Biochemist: Which surface of the target, bacterial ribosome-binding factor A, does this minibinder cover?

The target sequence is MSAERALRVAQSIKKELAEMIRRDLKDPRLSVSGLISITEVECSPDLRAVKVFVSIFGQGDRQAIMDALNEQAGYIRGEICRRLKLRFAPELSFKLDDSLERGSKVADLLGKISRGEV

The starting binder is SKARTLRNAQEAIDTAKGQIKDMKKALKKLKSPKKRRQLREVIKVVKRELRKTIKFKKKAKKNFSTDAAWAFRDNHNATLDNALEMLEEVVNGN

Structural biologist: It covers a largely polar sheet, including target E40, E42 and K51, and a helix running from charged R102 to hydrophobic V106, L109, L110 and I113. Every structure and binding outcome here is computed rather than measured.

Biochemist: What does the binder swap L80->T, in helix 3, do?

Structural biologist: Predicted binding is about the same, so the starting design remains the incumbent, our best so far. Threonine keeps leucine's packing against target R102 and adds a hydrogen bond, but binder N77 loses its own bond to that arginine, possibly cancelling any gain.

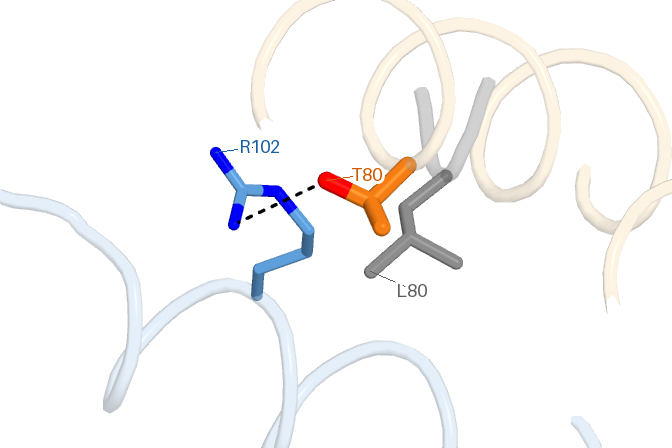
L80->T beside target R102, with the old side chain gray, the new one orange and target residues blue. Throughout, dashed lines are the polar contacts of just the one model drawn; the discussion ignores those that don't recur across predictions.

Biochemist: And K35->S, in helix 2?

Structural biologist: It is predicted to be tolerated, without displacing the incumbent. Lysine rests against target V118, whereas serine finds no lasting partner, suggesting that this contact matters little.

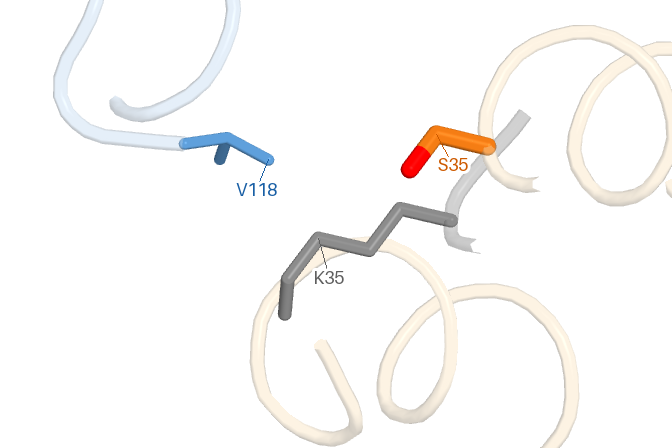
K35->S with target V118.

Biochemist: What about A26->K in helix 1, with L80->Y?

Structural biologist: Computed binding goes down sharply, and both are dropped. A26 sits against target I113 and L80 against target R102, but the variant cannot be placed reliably. Either larger side chain might crowd the interface.

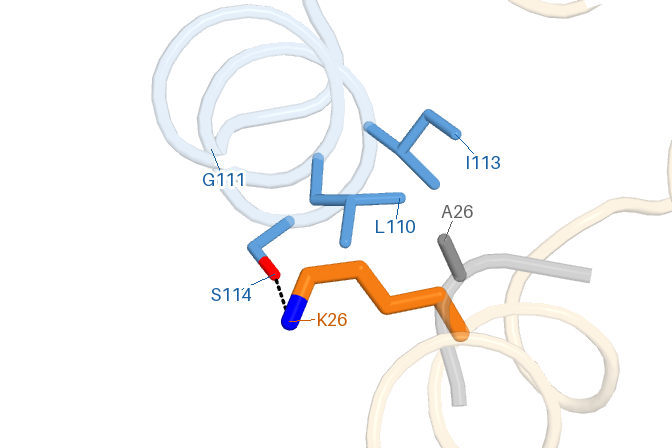
A26->K with target L110, I113 and S114.

Biochemist: How do T5->Y in helix 1 and W70->Y in helix 3 fare?

Structural biologist: Predicted binding hardly changes, and the incumbent stays. Neither residue at binder position 5 engages the target steadily. Tryptophan hydrogen-bonds to target E42 and lies against E42 and K51, while the smaller tyrosine only grazes K51. The contacts don't explain why that loss is absorbed.

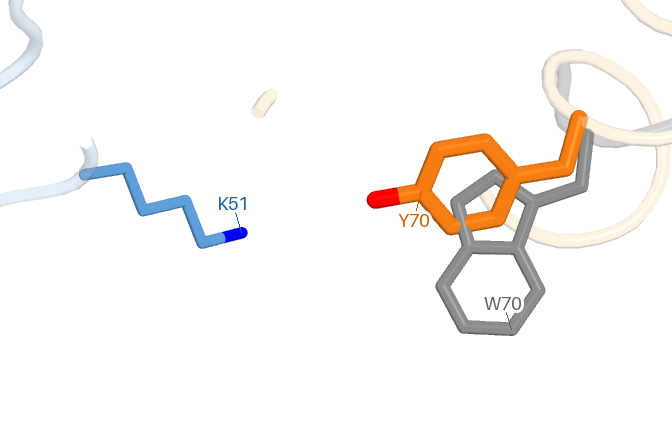
W70->Y near target K51, with the old binder laid onto the new pose.

Biochemist: What happens with M23->R in helix 1 and V91->W in helix 3?

Structural biologist: The pair is predicted to be very damaging and is discarded. M23 meets target L110, and V91 nestles among target L109, K112, I113 and V118. Afterwards, no dependable binding arrangement emerges. Charge on a greasy surface, an oversized ring or both could be responsible.

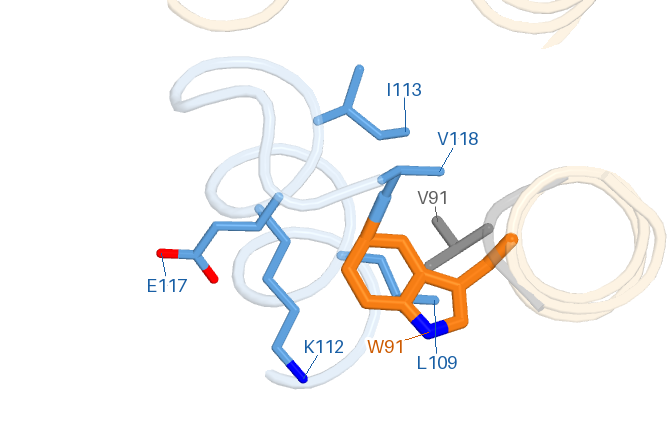
V91->W among target L109, K112, I113 and V118.

Biochemist: And R73->H, in helix 3?

Structural biologist: Computed binding holds roughly level, leaving the incumbent in place. Histidine still leans on target F53 but loses arginine's salt bridge to target E40. A new bridge from binder D74 to target K95 may compensate.

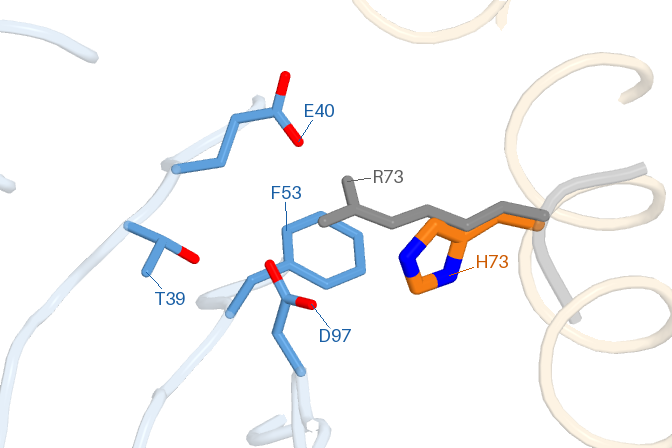
R73->H with target E40, F53 and D97.

Biochemist: What comes of N77->D with D81->N, along the same helix?

Structural biologist: Predicted binding is stronger, and this becomes the incumbent. Binder position 77 trades a hydrogen bond to target R102 for a salt bridge, though its new charge lies near the target's acidic D98. Position 81 gives up its bridge to R102, sheds its own repulsion with D98 and hydrogen-bonds to both. Binder R4 also gains a bridge to target E42. The acid may be better placed a turn earlier, but neither swap can take sole credit.

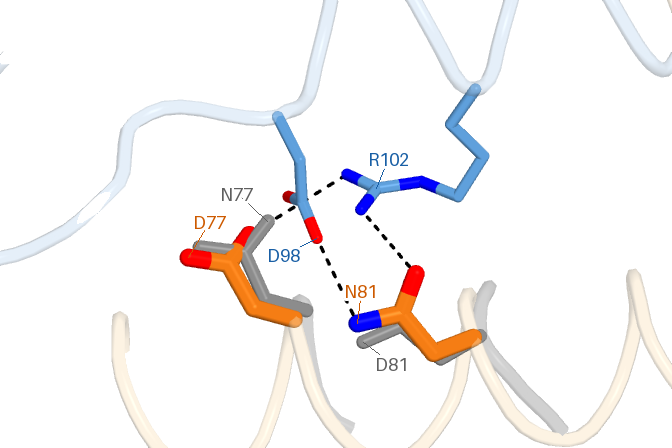
N77->D and D81->N with target D98 and R102.

Biochemist: On that background, what about K47->E in helix 2 and D67->F in helix 3?

Structural biologist: Computed binding goes up, so both carry forward. Position 47 has no regular target contact before or after. Phenylalanine settles against target S44, where aspartate has no stable partner, and binder D77 gains a salt bridge to target K95. Added packing plausibly helps, although the charge changes could contribute too.

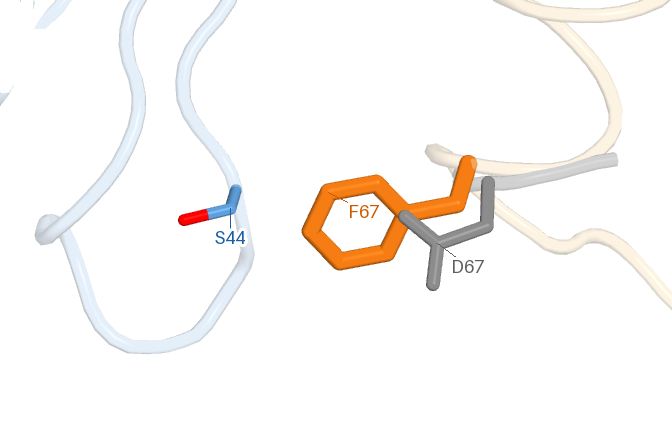
D67->F beside target S44.

Biochemist: What does K35->R do?

Structural biologist: Expected affinity is essentially unchanged, and lysine stays. Arginine, similarly long and positive, touches target V118 as lysine does.

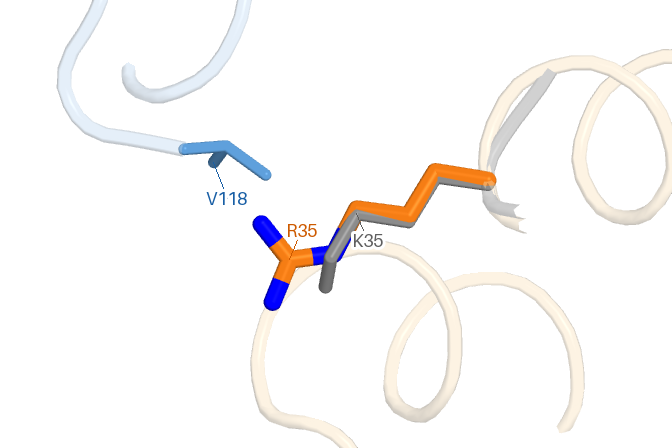
K35->R beside target V118.

Biochemist: And the trial of F67->Y with L87->Y, both in helix 3?

Structural biologist: That design is predicted to bind far more weakly and is set aside. Y67 retains the contact with target S44. L87 lies on target V106, L109 and L110, whereas Y87 exchanges L110 for I113. A bulky ring with a polar tip may fit this aliphatic patch poorly, though the swaps aren't separated.

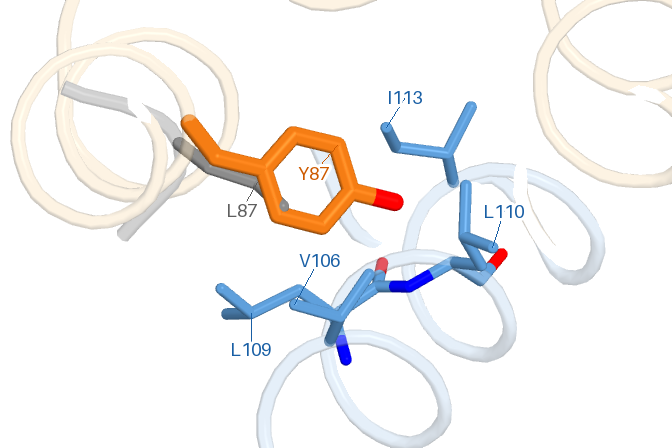
L87->Y among target V106, L109, L110 and I113.

Biochemist: How about L80->M with N82->K, in that helix too?

Structural biologist: They are predicted to be tolerated, but aren't adopted. Methionine, another flexible hydrophobic residue, takes over leucine's contact with target R102. Position 82 makes no persistent contact either way.

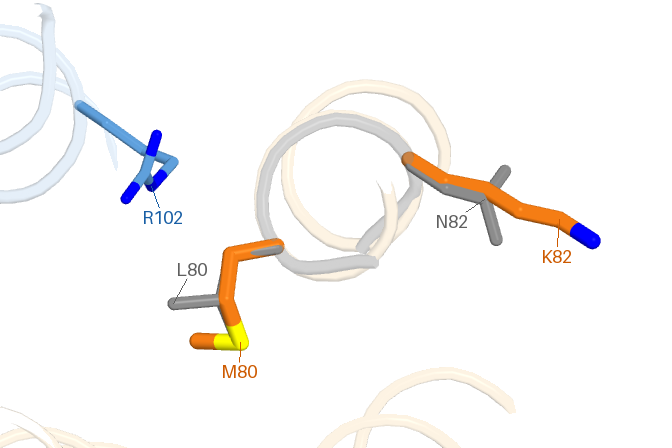
L80->M and N82->K with target R102.

Biochemist: What follows from S1->T, at the binder's tip, and R73->K?

Structural biologist: Predicted binding is much weaker, so the incumbent stands. Serine rests on target L7, while threonine merely brushes L7 and E42. In the incumbent, R73 bridges to target E40 and D97 and lies on F53. Lysine keeps D97 and F53 but loses E40, and binder D77 loses its bridge to target K95. Since histidine also loses E40 without evident cost in the starting design, that loss alone is an incomplete explanation.

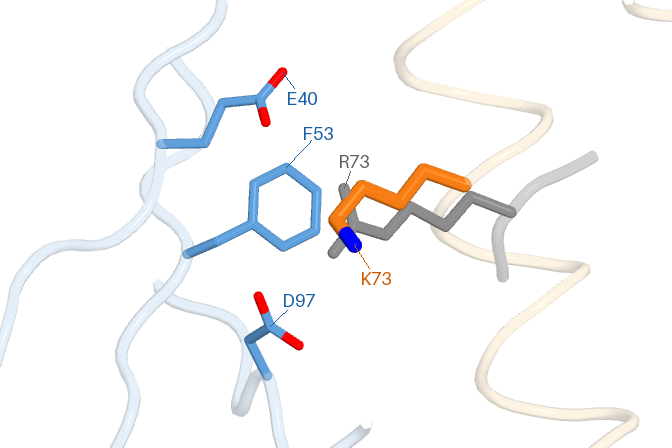
R73->K with target E40, F53 and D97.

Biochemist: And T66->I, early in helix 3?

Structural biologist: It is expected to enhance affinity and joins the incumbent. Threonine only skims target C43, S44 and P45, whereas isoleucine packs against target E42. Even glutamate has a nonpolar stem, which the larger hydrocarbon side chain may exploit.

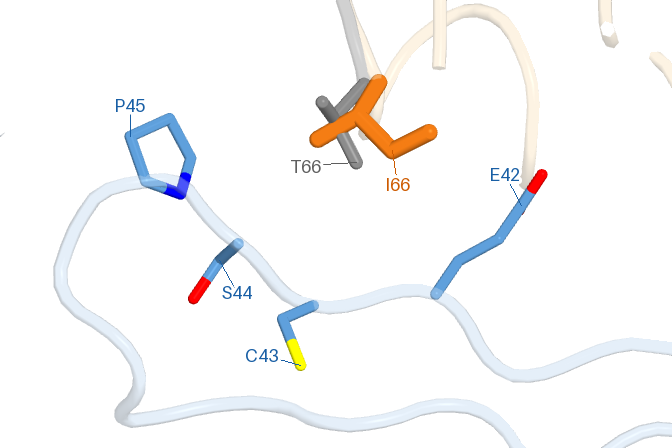
T66->I with target E42, C43, S44 and P45.

Biochemist: What about I66->E with D77->N?

Structural biologist: Computed binding goes down steeply, and neither is kept. Glutamate loses the packing on target E42, perhaps through charge repulsion. Asparagine replaces the salt bridges to target K95 and R102 with a hydrogen bond to R102. The starting binder also has N77, but alongside D81; here both positions are neutral, which may add to the cost.

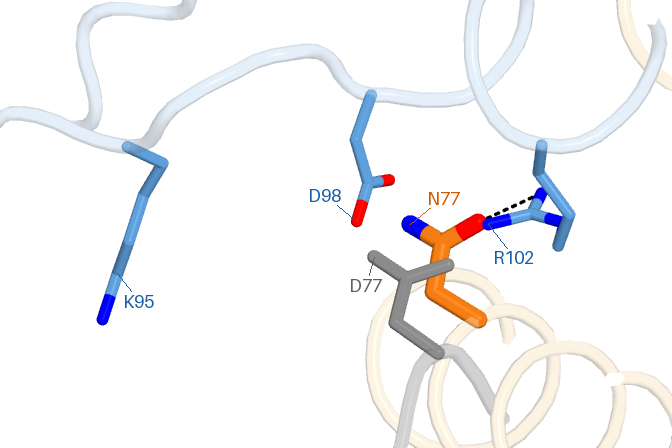
D77->N with target K95, D98 and R102.

Biochemist: How does the trial of D74->L and L84->F, in helix 3, turn out?

Structural biologist: The pair is expected to reduce affinity greatly and is left behind. D74 forms salt bridges with target K51 and K95, while leucine scarcely reaches K95. F84 keeps leucine's contacts with target R102 and K105 and adds L109, and binder D77 no longer sits near target D98. The lost bridges may outweigh those apparent gains, or the ring may fit badly.

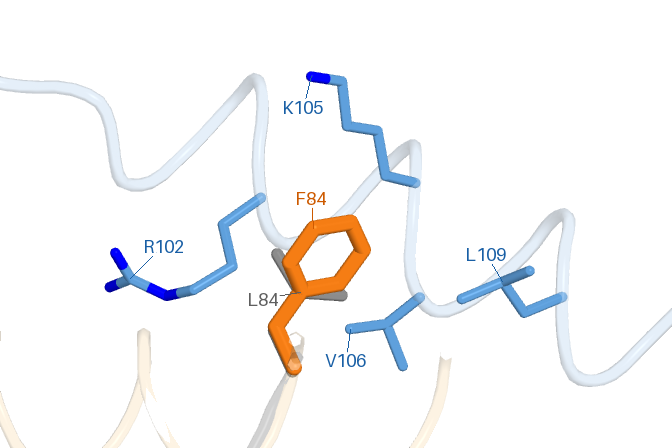
L84->F with target R102, K105, V106 and L109.

Biochemist: And K59->R, in helix 2?

Structural biologist: Predicted binding stays about level, and the incumbent is unchanged. The swap preserves charge, and neither side chain consistently reaches the target.

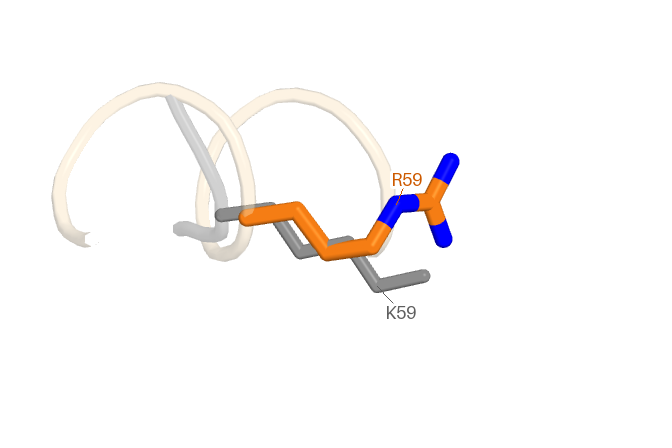
K59->R, with no target residue close enough to be drawn.

Biochemist: What does D74->L do when paired with V91->L?

Structural biologist: This variant is predicted to bind much more weakly and is not retained. The bridges to target K51 and K95 disappear again, while L91 keeps valine's partners, target L109, K112, I113 and V118. Losing D74 is the common suspect in both trials, but it never occurs alone, and extra bulk at 91 could also hurt.

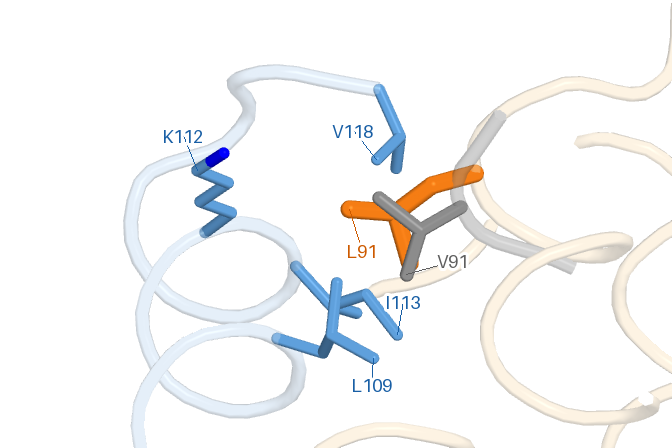
V91->L among target L109, K112, I113 and V118.

Biochemist: Which design is best overall?

Structural biologist: The one carrying K47->E, T66->I, D67->F, N77->D and D81->N, which is predicted to bind far more tightly than the start.

Its sequence is SKARTLRNAQEAIDTAKGQIKDMKKALKKLKSPKKRRQLREVIKVVERELRKTIKFKKKAKKNFSIFAAWAFRDNHDATLNNALEMLEEVVNGN

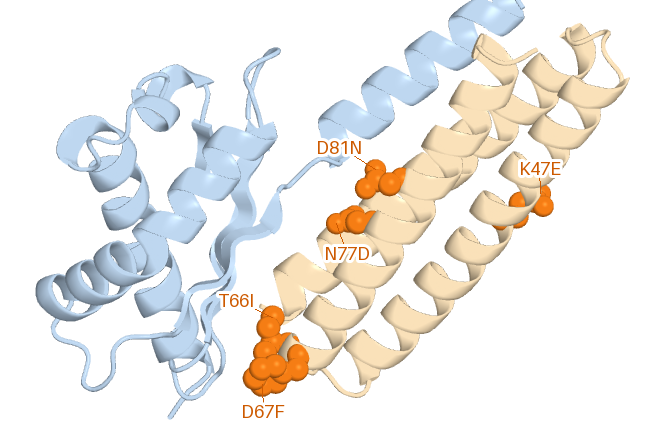
The whole final complex, with the target pale blue, the binder pale orange and side chains that differ from the start as orange spheres.

Biochemist: So what does this target want from a binder?

Structural biologist: The predictions favor an interface carried mainly by helix 3, with chemistry that changes along its length. At the near end, they favor hydrophobic packing: I66 against target E42, the only gain traced to a single swap, and probably F67 against target S44.

In the middle, they favor well-placed charges. Binder R73 faces target E40 and D97, acidic D74 and D77 meet the target's basic cluster of K51, K95 and R102, and neutral N81 hydrogen-bonds to target D98 and R102.

At the far end, they favor modestly sized nonpolar side chains on the target helix: binder L84, L87 and V91, supported by M23 and A26 from helix 1. Binder positions 35, 70 and 80 accept some substitutions without predicted gain.

The predictions argue against removing the acids at 74 and 77, placing an acid at 66, combining T1 with K73, or adding bulk or charge against the target's hydrophobic patch. Each of those warnings comes from paired swaps, so blame for any single residue remains an inference.